# Side-chain replacements in a nanobody against ribosomal protein bL25

The target was the large ribosomal subunit protein bL25 from Caldanaerobius.

Target sequence: METVNLEVKTREAGKSAARKLREKNLIPAVVYGKGLDSLPIAVNASKFNEIYKKHGHSTILNLVLDGQVIPGIIKEVQYGILDNKIIHIDFQRVSMEEDIEAEVPIVVEGTGLIESKGAIVQHQLREVSVRCKAKDLPESITVDVSNMEIGDVVKVSDLSVAEAVKILDDPEEIVLSIIVPEISEVEEEEQPEEAEKE

Starting nanobody, numbered sequentially rather than by an antibody scheme: QVQLQESGGGLVQAGGSLRLSCAVSGSFSSIKVMDWYRQAPGKQRELVASLISANITLYADSVKGRFTITRDNAKNTVYLQMNSLKPEDTAVYYCHAVVLENPASGSISEYWGQGTQVTVSS

Here is the predicted structure of the unmutated complex.
Amino acid sequence: METVNLEVKTREAGKSAARKLREKNLIPAVVYGKGLDSLPIAVNASKFNEIYKKHGHSTILNLVLDGQVIPGIIKEVQYGILDNKIIHIDFQRVSMEEDIEAEVPIVVEGTGLIESKGAIVQHQLREVSVRCKAKDLPESITVDVSNMEIGDVVKVSDLSVAEAVKILDDPEEIVLSIIVPEISEVEEEEQPEEAEKE
Amino acid sequence: QVQLQESGGGLVQAGGSLRLSCAVSGSFSSIKVMDWYRQAPGKQRELVASLISANITLYADSVKGRFTITRDNAKNTVYLQMNSLKPEDTAVYYCHAVVLENPASGSISEYWGQGTQVTVSS
């Protein structure tokens, strides 16, 4: 399992403290355990955005606080209305032996061969819900389409996961399809104007 | 390598107190987080107390004000002081540690003790 470190700091709670953090490129956050007190923290906005864009919600993070390590997952991300910037993050602390439910992204590989045939991958379901112990949480579920043909469909039941991972989504739900893109009838409108001037 | 051994469990009447000890052998300084969990018969393990740093401790709502987690670095030991015990506190109590194995890769390991029984009679 690939592990991602995220440096964090304890913070003071409150609206004024949160505003000051955002001015310093920090995002106010909390980390909590199931049934435990929450711990107010702050994280670097640029670093968190980088992690979140790459991994989404499914990555177990090492929250590093003054040399201490708290394993956690992202449970909620709040955005500002006007600028669509992240304004608050909820992390859930995990133990590797605890059962969790998480959204795991589906990553499609091998699309180059599909695109060279003039087809596209229509990606209908981008994440699945899973239940497993935190130690067994996959970062992603990979689907290789390099050997697929136009008209092929991948369903949730076709996804490959370890035995310890239970997919909660409907097994008949379609994940992706190999299709031919719609092309508008542009040729009837593409008569070139002949230049009269030389 | 880290090994954890709990002690101090036993039978106590409601309202009484016990102090659990978790002796750590191996690399005590590599331990980053120390916890106490408990597991009653037929139930999942639950986290009851966490010592993240010298100044950061977290407690489950069900034990707040009654339980205190502390760490004695000189004795390589973590304690759980349990006061005002209730029959619902009856469980096997487990010491738990998070160890940073490789700072460069961020690799961690978790270690568990074998547990100590606490029984609170009404």

All structures and outcomes below were computed, and none was tested by experiment.

1. The first replacement was L100F in CDR3, where the leucine rested against target V69. The calculation favored this variant, which became the working design. F100 kept V69 and also reached target N5 and V64, suggesting that the broad ring covered these strand residues better. The binder gained backbone hydrogen bonds to target Q68 and T3, although its I52 and W112 lost their packing.

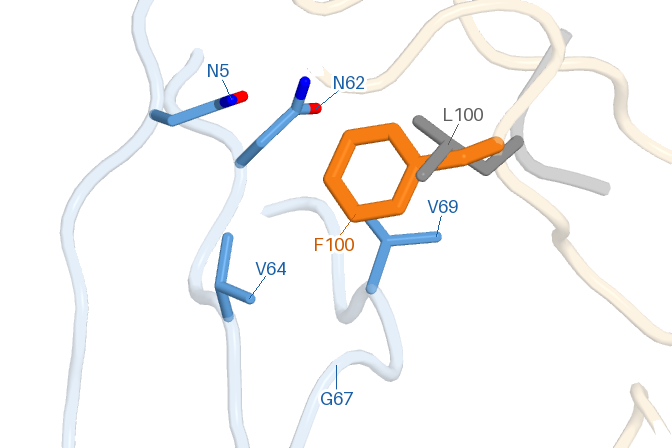
L100F near target N5, V64 and V69, with the old side chain gray, the new one orange and target residues blue. Here and below, any dashes link polar atoms that lie close in one sampled model; only those that persist from model to model count as bonds in the text.

2. S50D and Y59F in CDR2 were combined with I108P in CDR3. S50 had hydrogen-bonded to target R93, Y59 had paired backbones with target D37, and I108 had done so with target M1 while packing against V69 and P71. The variant was strongly disfavored, and no reliable binding arrangement emerged. Proline cannot donate a backbone hydrogen bond, one possible cause among the three changes.

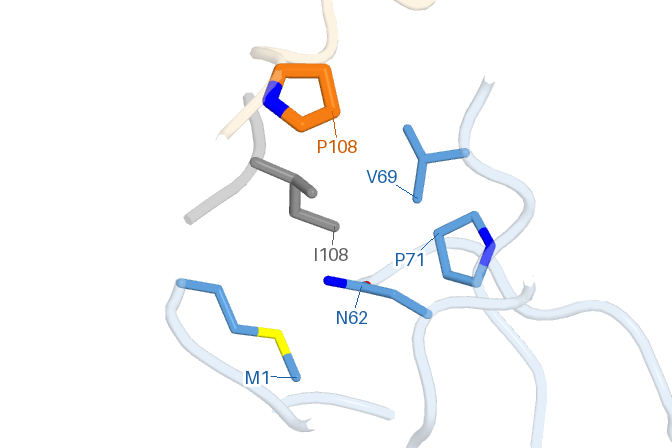
I108P, overlaid on the earlier pose, with target M1, V69 and P71.

3. I108V shortened the CDR3 side chain lying on target V69 and P71. Predicted binding was essentially unchanged, and isoleucine was kept. Valine retained V69 but lost P71 and the backbone bond to target M1, so those contacts appeared dispensable.

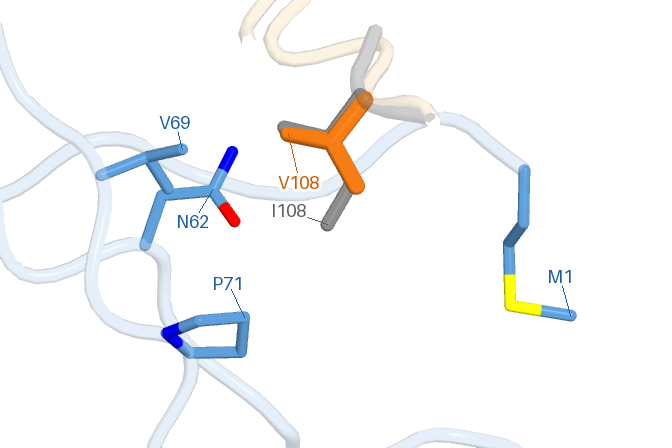
I108V beside target M1, V69 and P71.

4. D35G removed the CDR1 carboxylate that formed a salt bridge with target R93. The predicted effect was strongly negative, and the nanobody could no longer be placed with confidence. Since nothing else was changed, the aspartate appeared essential, probably as the charge partner of the arginine.

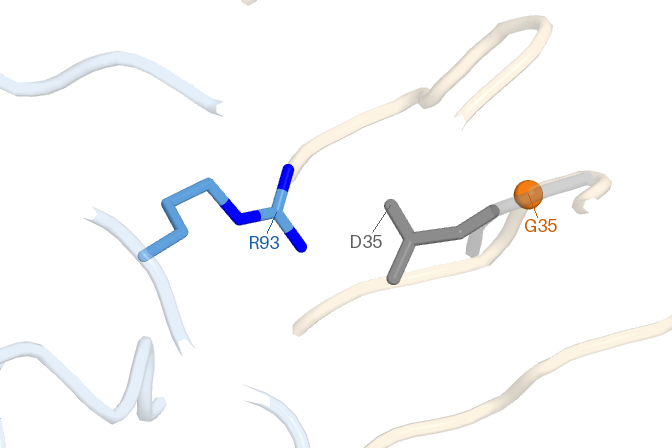
D35G, overlaid on the earlier pose, with target R93.

5. The next variant carried S50Y in CDR2 with F100Y and S105M in CDR3. S50 had bonded to target R93, F100 had covered target N5, V64 and V69, and S105 had grazed target E2 and T3. The variant was predicted to bind much more weakly, and its position was uncertain. Tyrosine may have crowded R93 at position 50 or brought an unsatisfied hydroxyl to the valines at 100, but neither idea was tested alone.

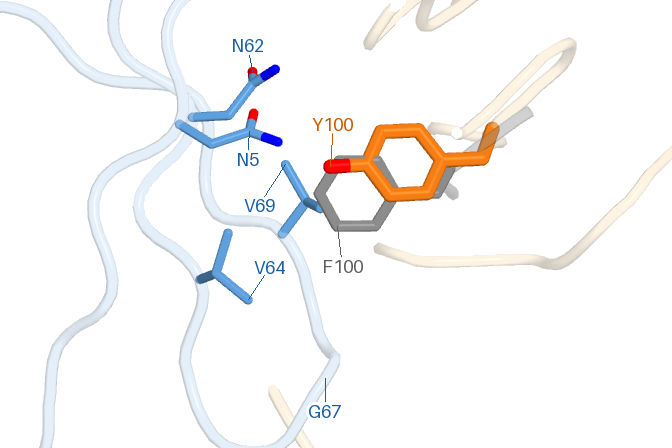
F100Y near target N5, V64 and V69.

6. E110Y replaced a CDR3 glutamate that lay against target S95 and M96, hydrogen-bonding to the serine and to the methionine backbone. The calculation strongly disfavored it. Tyrosine packed against both residues and reached target P71, but made neither hydrogen bond. Binder S30 and K32 also lost their backbone bonds to target Q68. This target loop apparently needed a well-placed hydrogen-bond acceptor more than extra nonpolar surface.

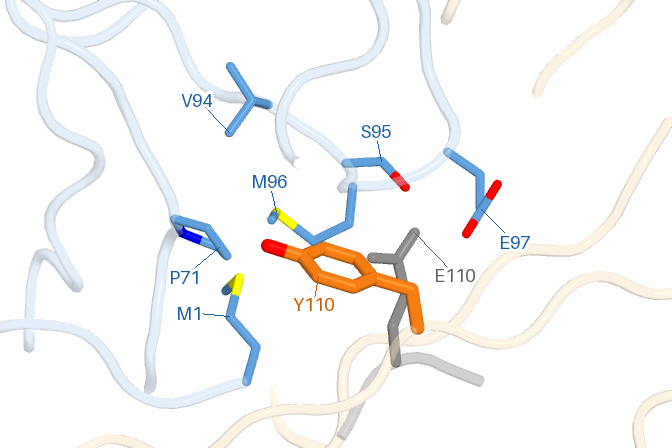
E110Y with target P71, S95 and M96.

7. S107D, I108L and E110T were made together in CDR3. S107 had only brushed target M1 and E2, I108 had contacted target M1, V69 and P71, and E110 had bonded to target S95 and M96. The predicted effect was large and negative, leaving no dependable model of the complex. Threonine was perhaps too short to make the glutamate's bonds, and D107 may have repelled target E2.

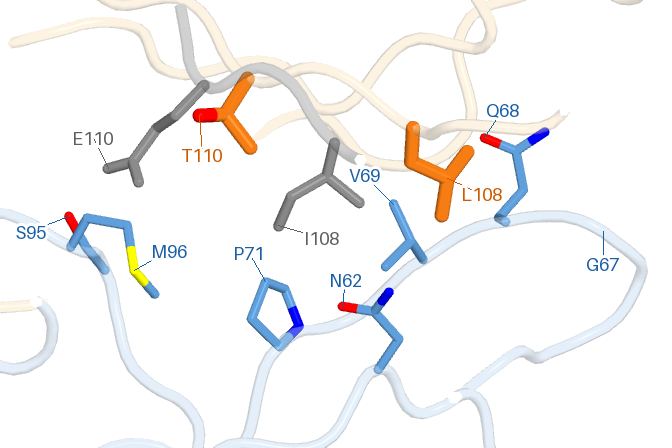
I108L and E110T, overlaid on the earlier pose, with target V69, P71, S95 and M96.

8. D35G was joined by I52W in CDR2 and F100Y. D35 had paired with target R93, I52 had lightly touched target L39, L65, I70 and R93, and F100 had rested on target N5, V64 and V69. Much weaker binding was predicted, with no settled orientation. D35G had done as much alone, so little could be learned about the aromatic replacements.

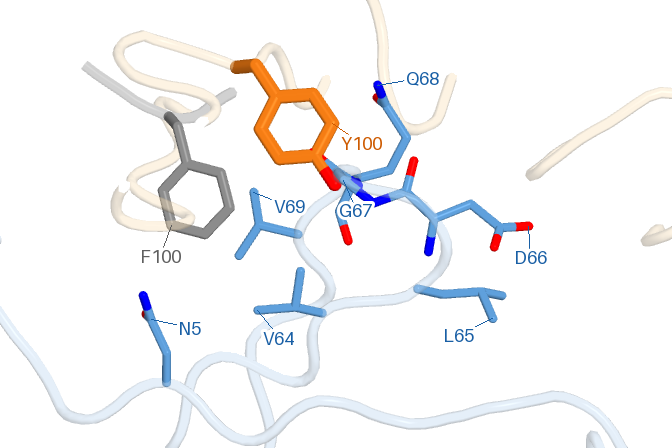
F100Y, overlaid on the earlier pose, near target N5, V64 and V69.

9. S50G and I56R in CDR2 were combined with S105T. The original residues had, respectively, bonded to target R93, packed against target L39 and skimmed target E2 and T3. This variant was heavily disfavored by the calculation. G50 made no consistent contact, whereas R56 and T105 kept their predecessors' partners. Binder Y59 lost its backbone bond to target D37. Removing the hydroxyl beside R93 was a plausible cause, as was putting a charge against L39.

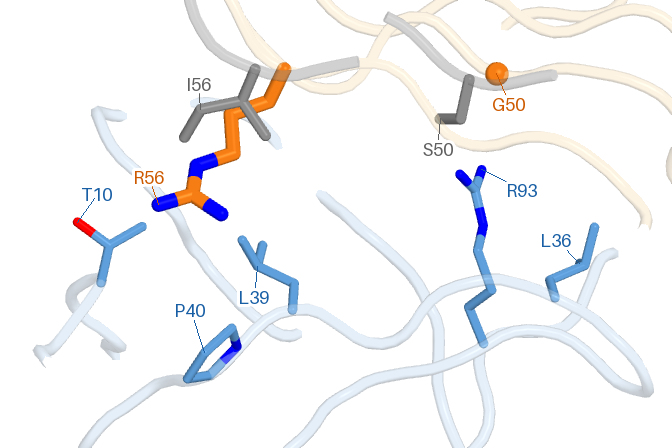
I56R and S50G with target L36, L39 and R93.

10. D35Q exchanged the acidic partner of target R93 for a longer, neutral amide. The variant was predicted to bind far more weakly and had no trustworthy pose. Glutamine can accept hydrogen bonds, so polarity alone seemed insufficient. The charge, the shorter reach of aspartate, or both probably mattered.

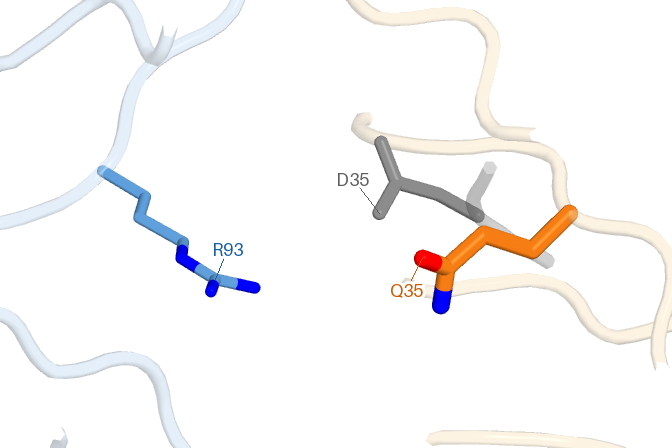
D35Q with target R93.

11. L58I in CDR2 was accompanied by F100L and S107D. L58 had packed against target L36 and D37, F100 against target N5, V64 and V69, and S107 had lain just within reach of target M1 and E2. The predicted effect was strongly negative, and the docking became uncertain. F100L undid an earlier gain, but the starting design had docked with leucine there, so the other replacements probably contributed.

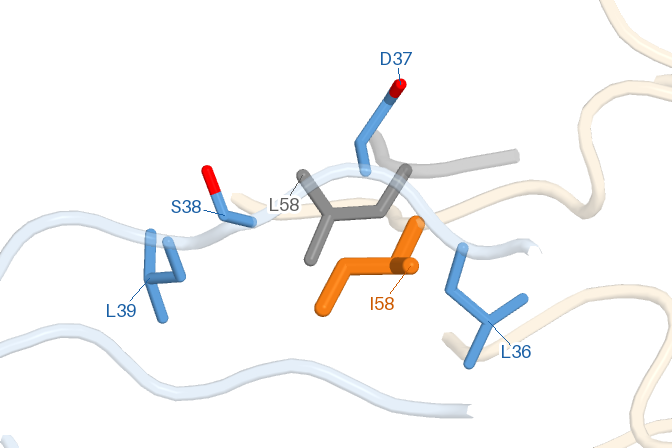
L58I beside target L36, D37 and L39.

12. S30T in CDR1 was combined with L58I and Y59N. S30 had made a backbone hydrogen bond to target Q68, while L58 and Y59 had held the target loop at L36 and D37. The calculation disfavored the variant. I58 and N59 preserved their contacts, but T30 had no steady partner and binder I108 lost its bond to target M1. That bond had been expendable in I108V, and the contacts did not single out a cause.

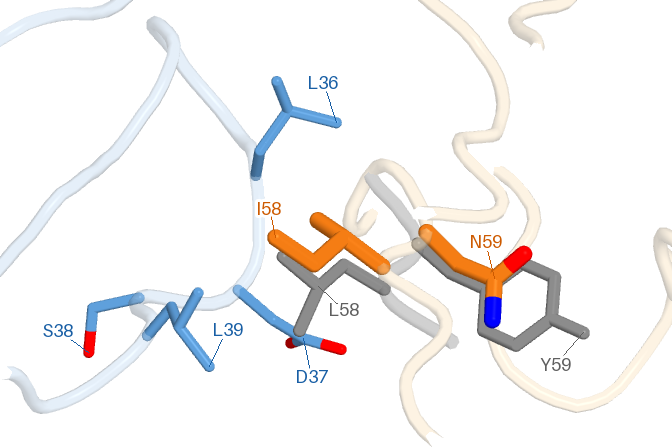
L58I and Y59N with target L36, D37 and L39.

13. D35N and I52V were introduced with G106E in CDR3. D35 had paired with target R93, I52 had loosely bordered target L39, L65, I70 and R93, and the G106 backbone had bonded to target T3 and N62. Binding was predicted to be much weaker, and no convincing complex formed. Asparagine has aspartate's shape without its charge, which fitted a need for the salt bridge, although a side chain at 106 could also have disturbed the backbone bonds.

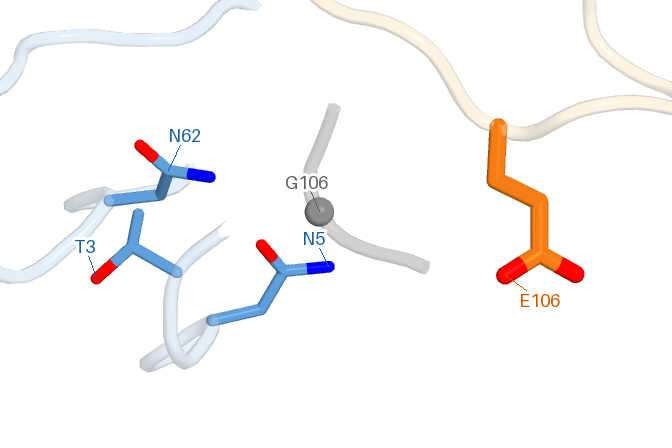
G106E, overlaid on the earlier pose, with target T3, N5 and N62.

14. I52V was then made alone, trimming the CDR2 residue at the edge of target L39, L65, I70 and R93. The predicted effect was negative. Valine still grazed L39 and L65 but fell short of I70 and R93. Even this light contact seemed to benefit from the longer side chain.

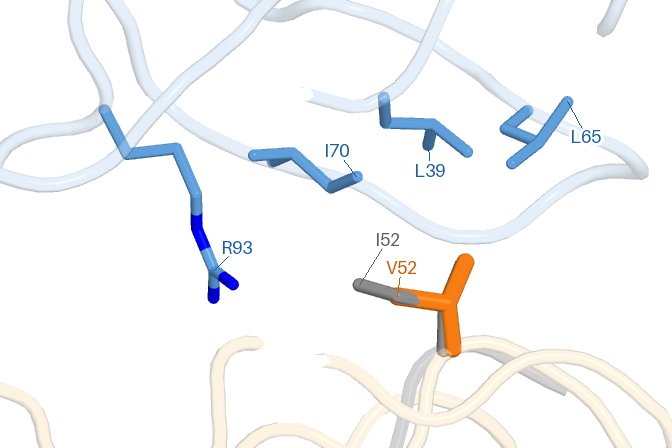
I52V among target L39, L65, I70 and R93.

15. I31K in CDR1 was combined with L58M and S105R. I31 had brushed target Q68, L58 had packed against target L36 and D37, and S105 had skimmed target E2 and T3. The variant was predicted to bind more tightly and became the working design. M58 gave up D37 but lay against target Y32, L36, L39 and R93, while K31 and R105 remained peripheral. Binder I52 regained target I70, and I56 reached target T10 and L65, although some CDR1 contact with Q68 was lost. Flexible, unbranched methionine may have fitted this largely nonpolar patch better, and the added positive charges may have suited the acidic target. Their shares could not be separated.

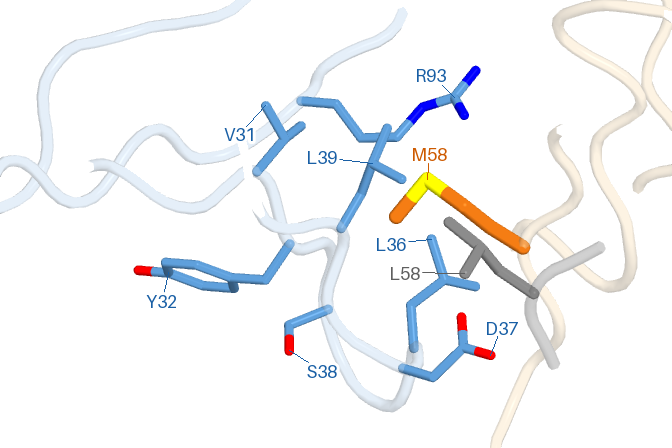
L58M with target Y32, L36, L39 and R93.

16. D35T, S53L in CDR2 and I108F were made together. D35 had formed the salt bridge with target R93, S53 had lightly touched target D66 and Q68, and I108 had contacted target M1, V69 and P71. The calculation strongly disfavored the variant and found no secure placement for it. Loss of the aspartate was again the likeliest explanation, leaving the two bulkier residues unjudged.

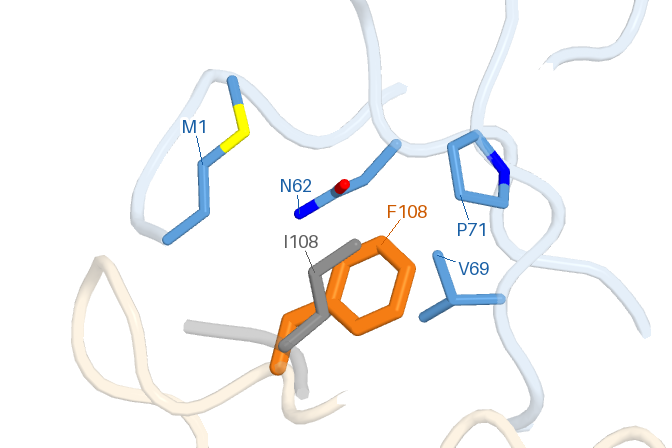
I108F, overlaid on the earlier pose, with target M1, V69 and P71.

17. I108V was repeated in the new working design, where isoleucine still met target M1, V69 and P71. The predicted effect was neutral, and the replacement was not adopted. Valine kept V69 and, this time, the bond to M1. Packing against P71 from this position again seemed to add little.

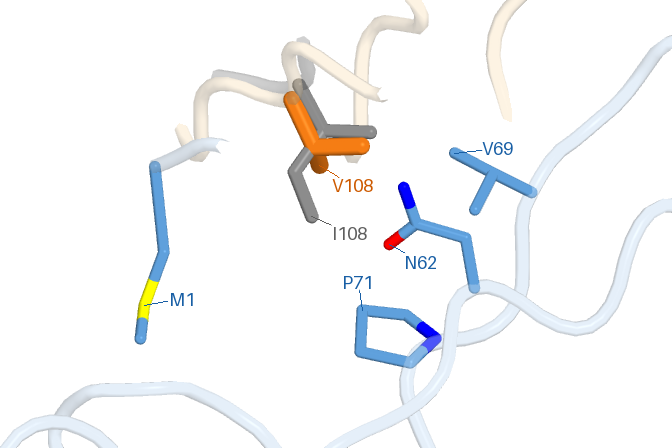
I108V in the later background, with target M1, V69 and P71.

The best design was variant 15, carrying I31K, L58M, L100F and S105R. It had a confidently modelled interface and was predicted to bind much more tightly than the starting nanobody.

Final sequence: QVQLQESGGGLVQAGGSLRLSCAVSGSFSSKKVMDWYRQAPGKQRELVASLISANITMYADSVKGRFTITRDNAKNTVYLQMNSLKPEDTAVYYCHAVVFENPARGSISEYWGQGTQVTVSS

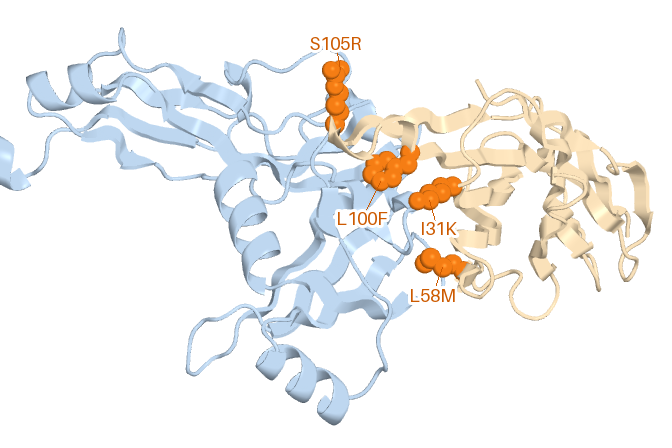
The final complex, with the target pale blue, the binder pale orange and the side chains that differ from the start as orange spheres.

Against this target, the predictions favored an aspartate at binder position 35 to pair with target R93, and a glutamate at 110 to hydrogen-bond with the target loop at S95 and M96. Serine at 50 also bonded to R93, and every variant lacking it fared badly, though always with other changes present. Around these polar contacts, the predictions favored nonpolar side chains: phenylalanine at 100 over target N5, V64 and V69, isoleucine rather than valine at 52 near target I70, and, on the evidence of a combined variant, methionine at 58 against target Y32, L36 and L39. Position 108 accepted isoleucine or valine against target V69, and basic residues were accommodated at the peripheral positions 31 and 105.

The predictions argued most clearly against a neutral residue at 35 and against trading the hydrogen bonds of E110 for aromatic packing. Tyrosine at 100, aspartate at 107, and changes that might disturb the backbone bonds at 106 and 108 were also suspect, but none was tested alone.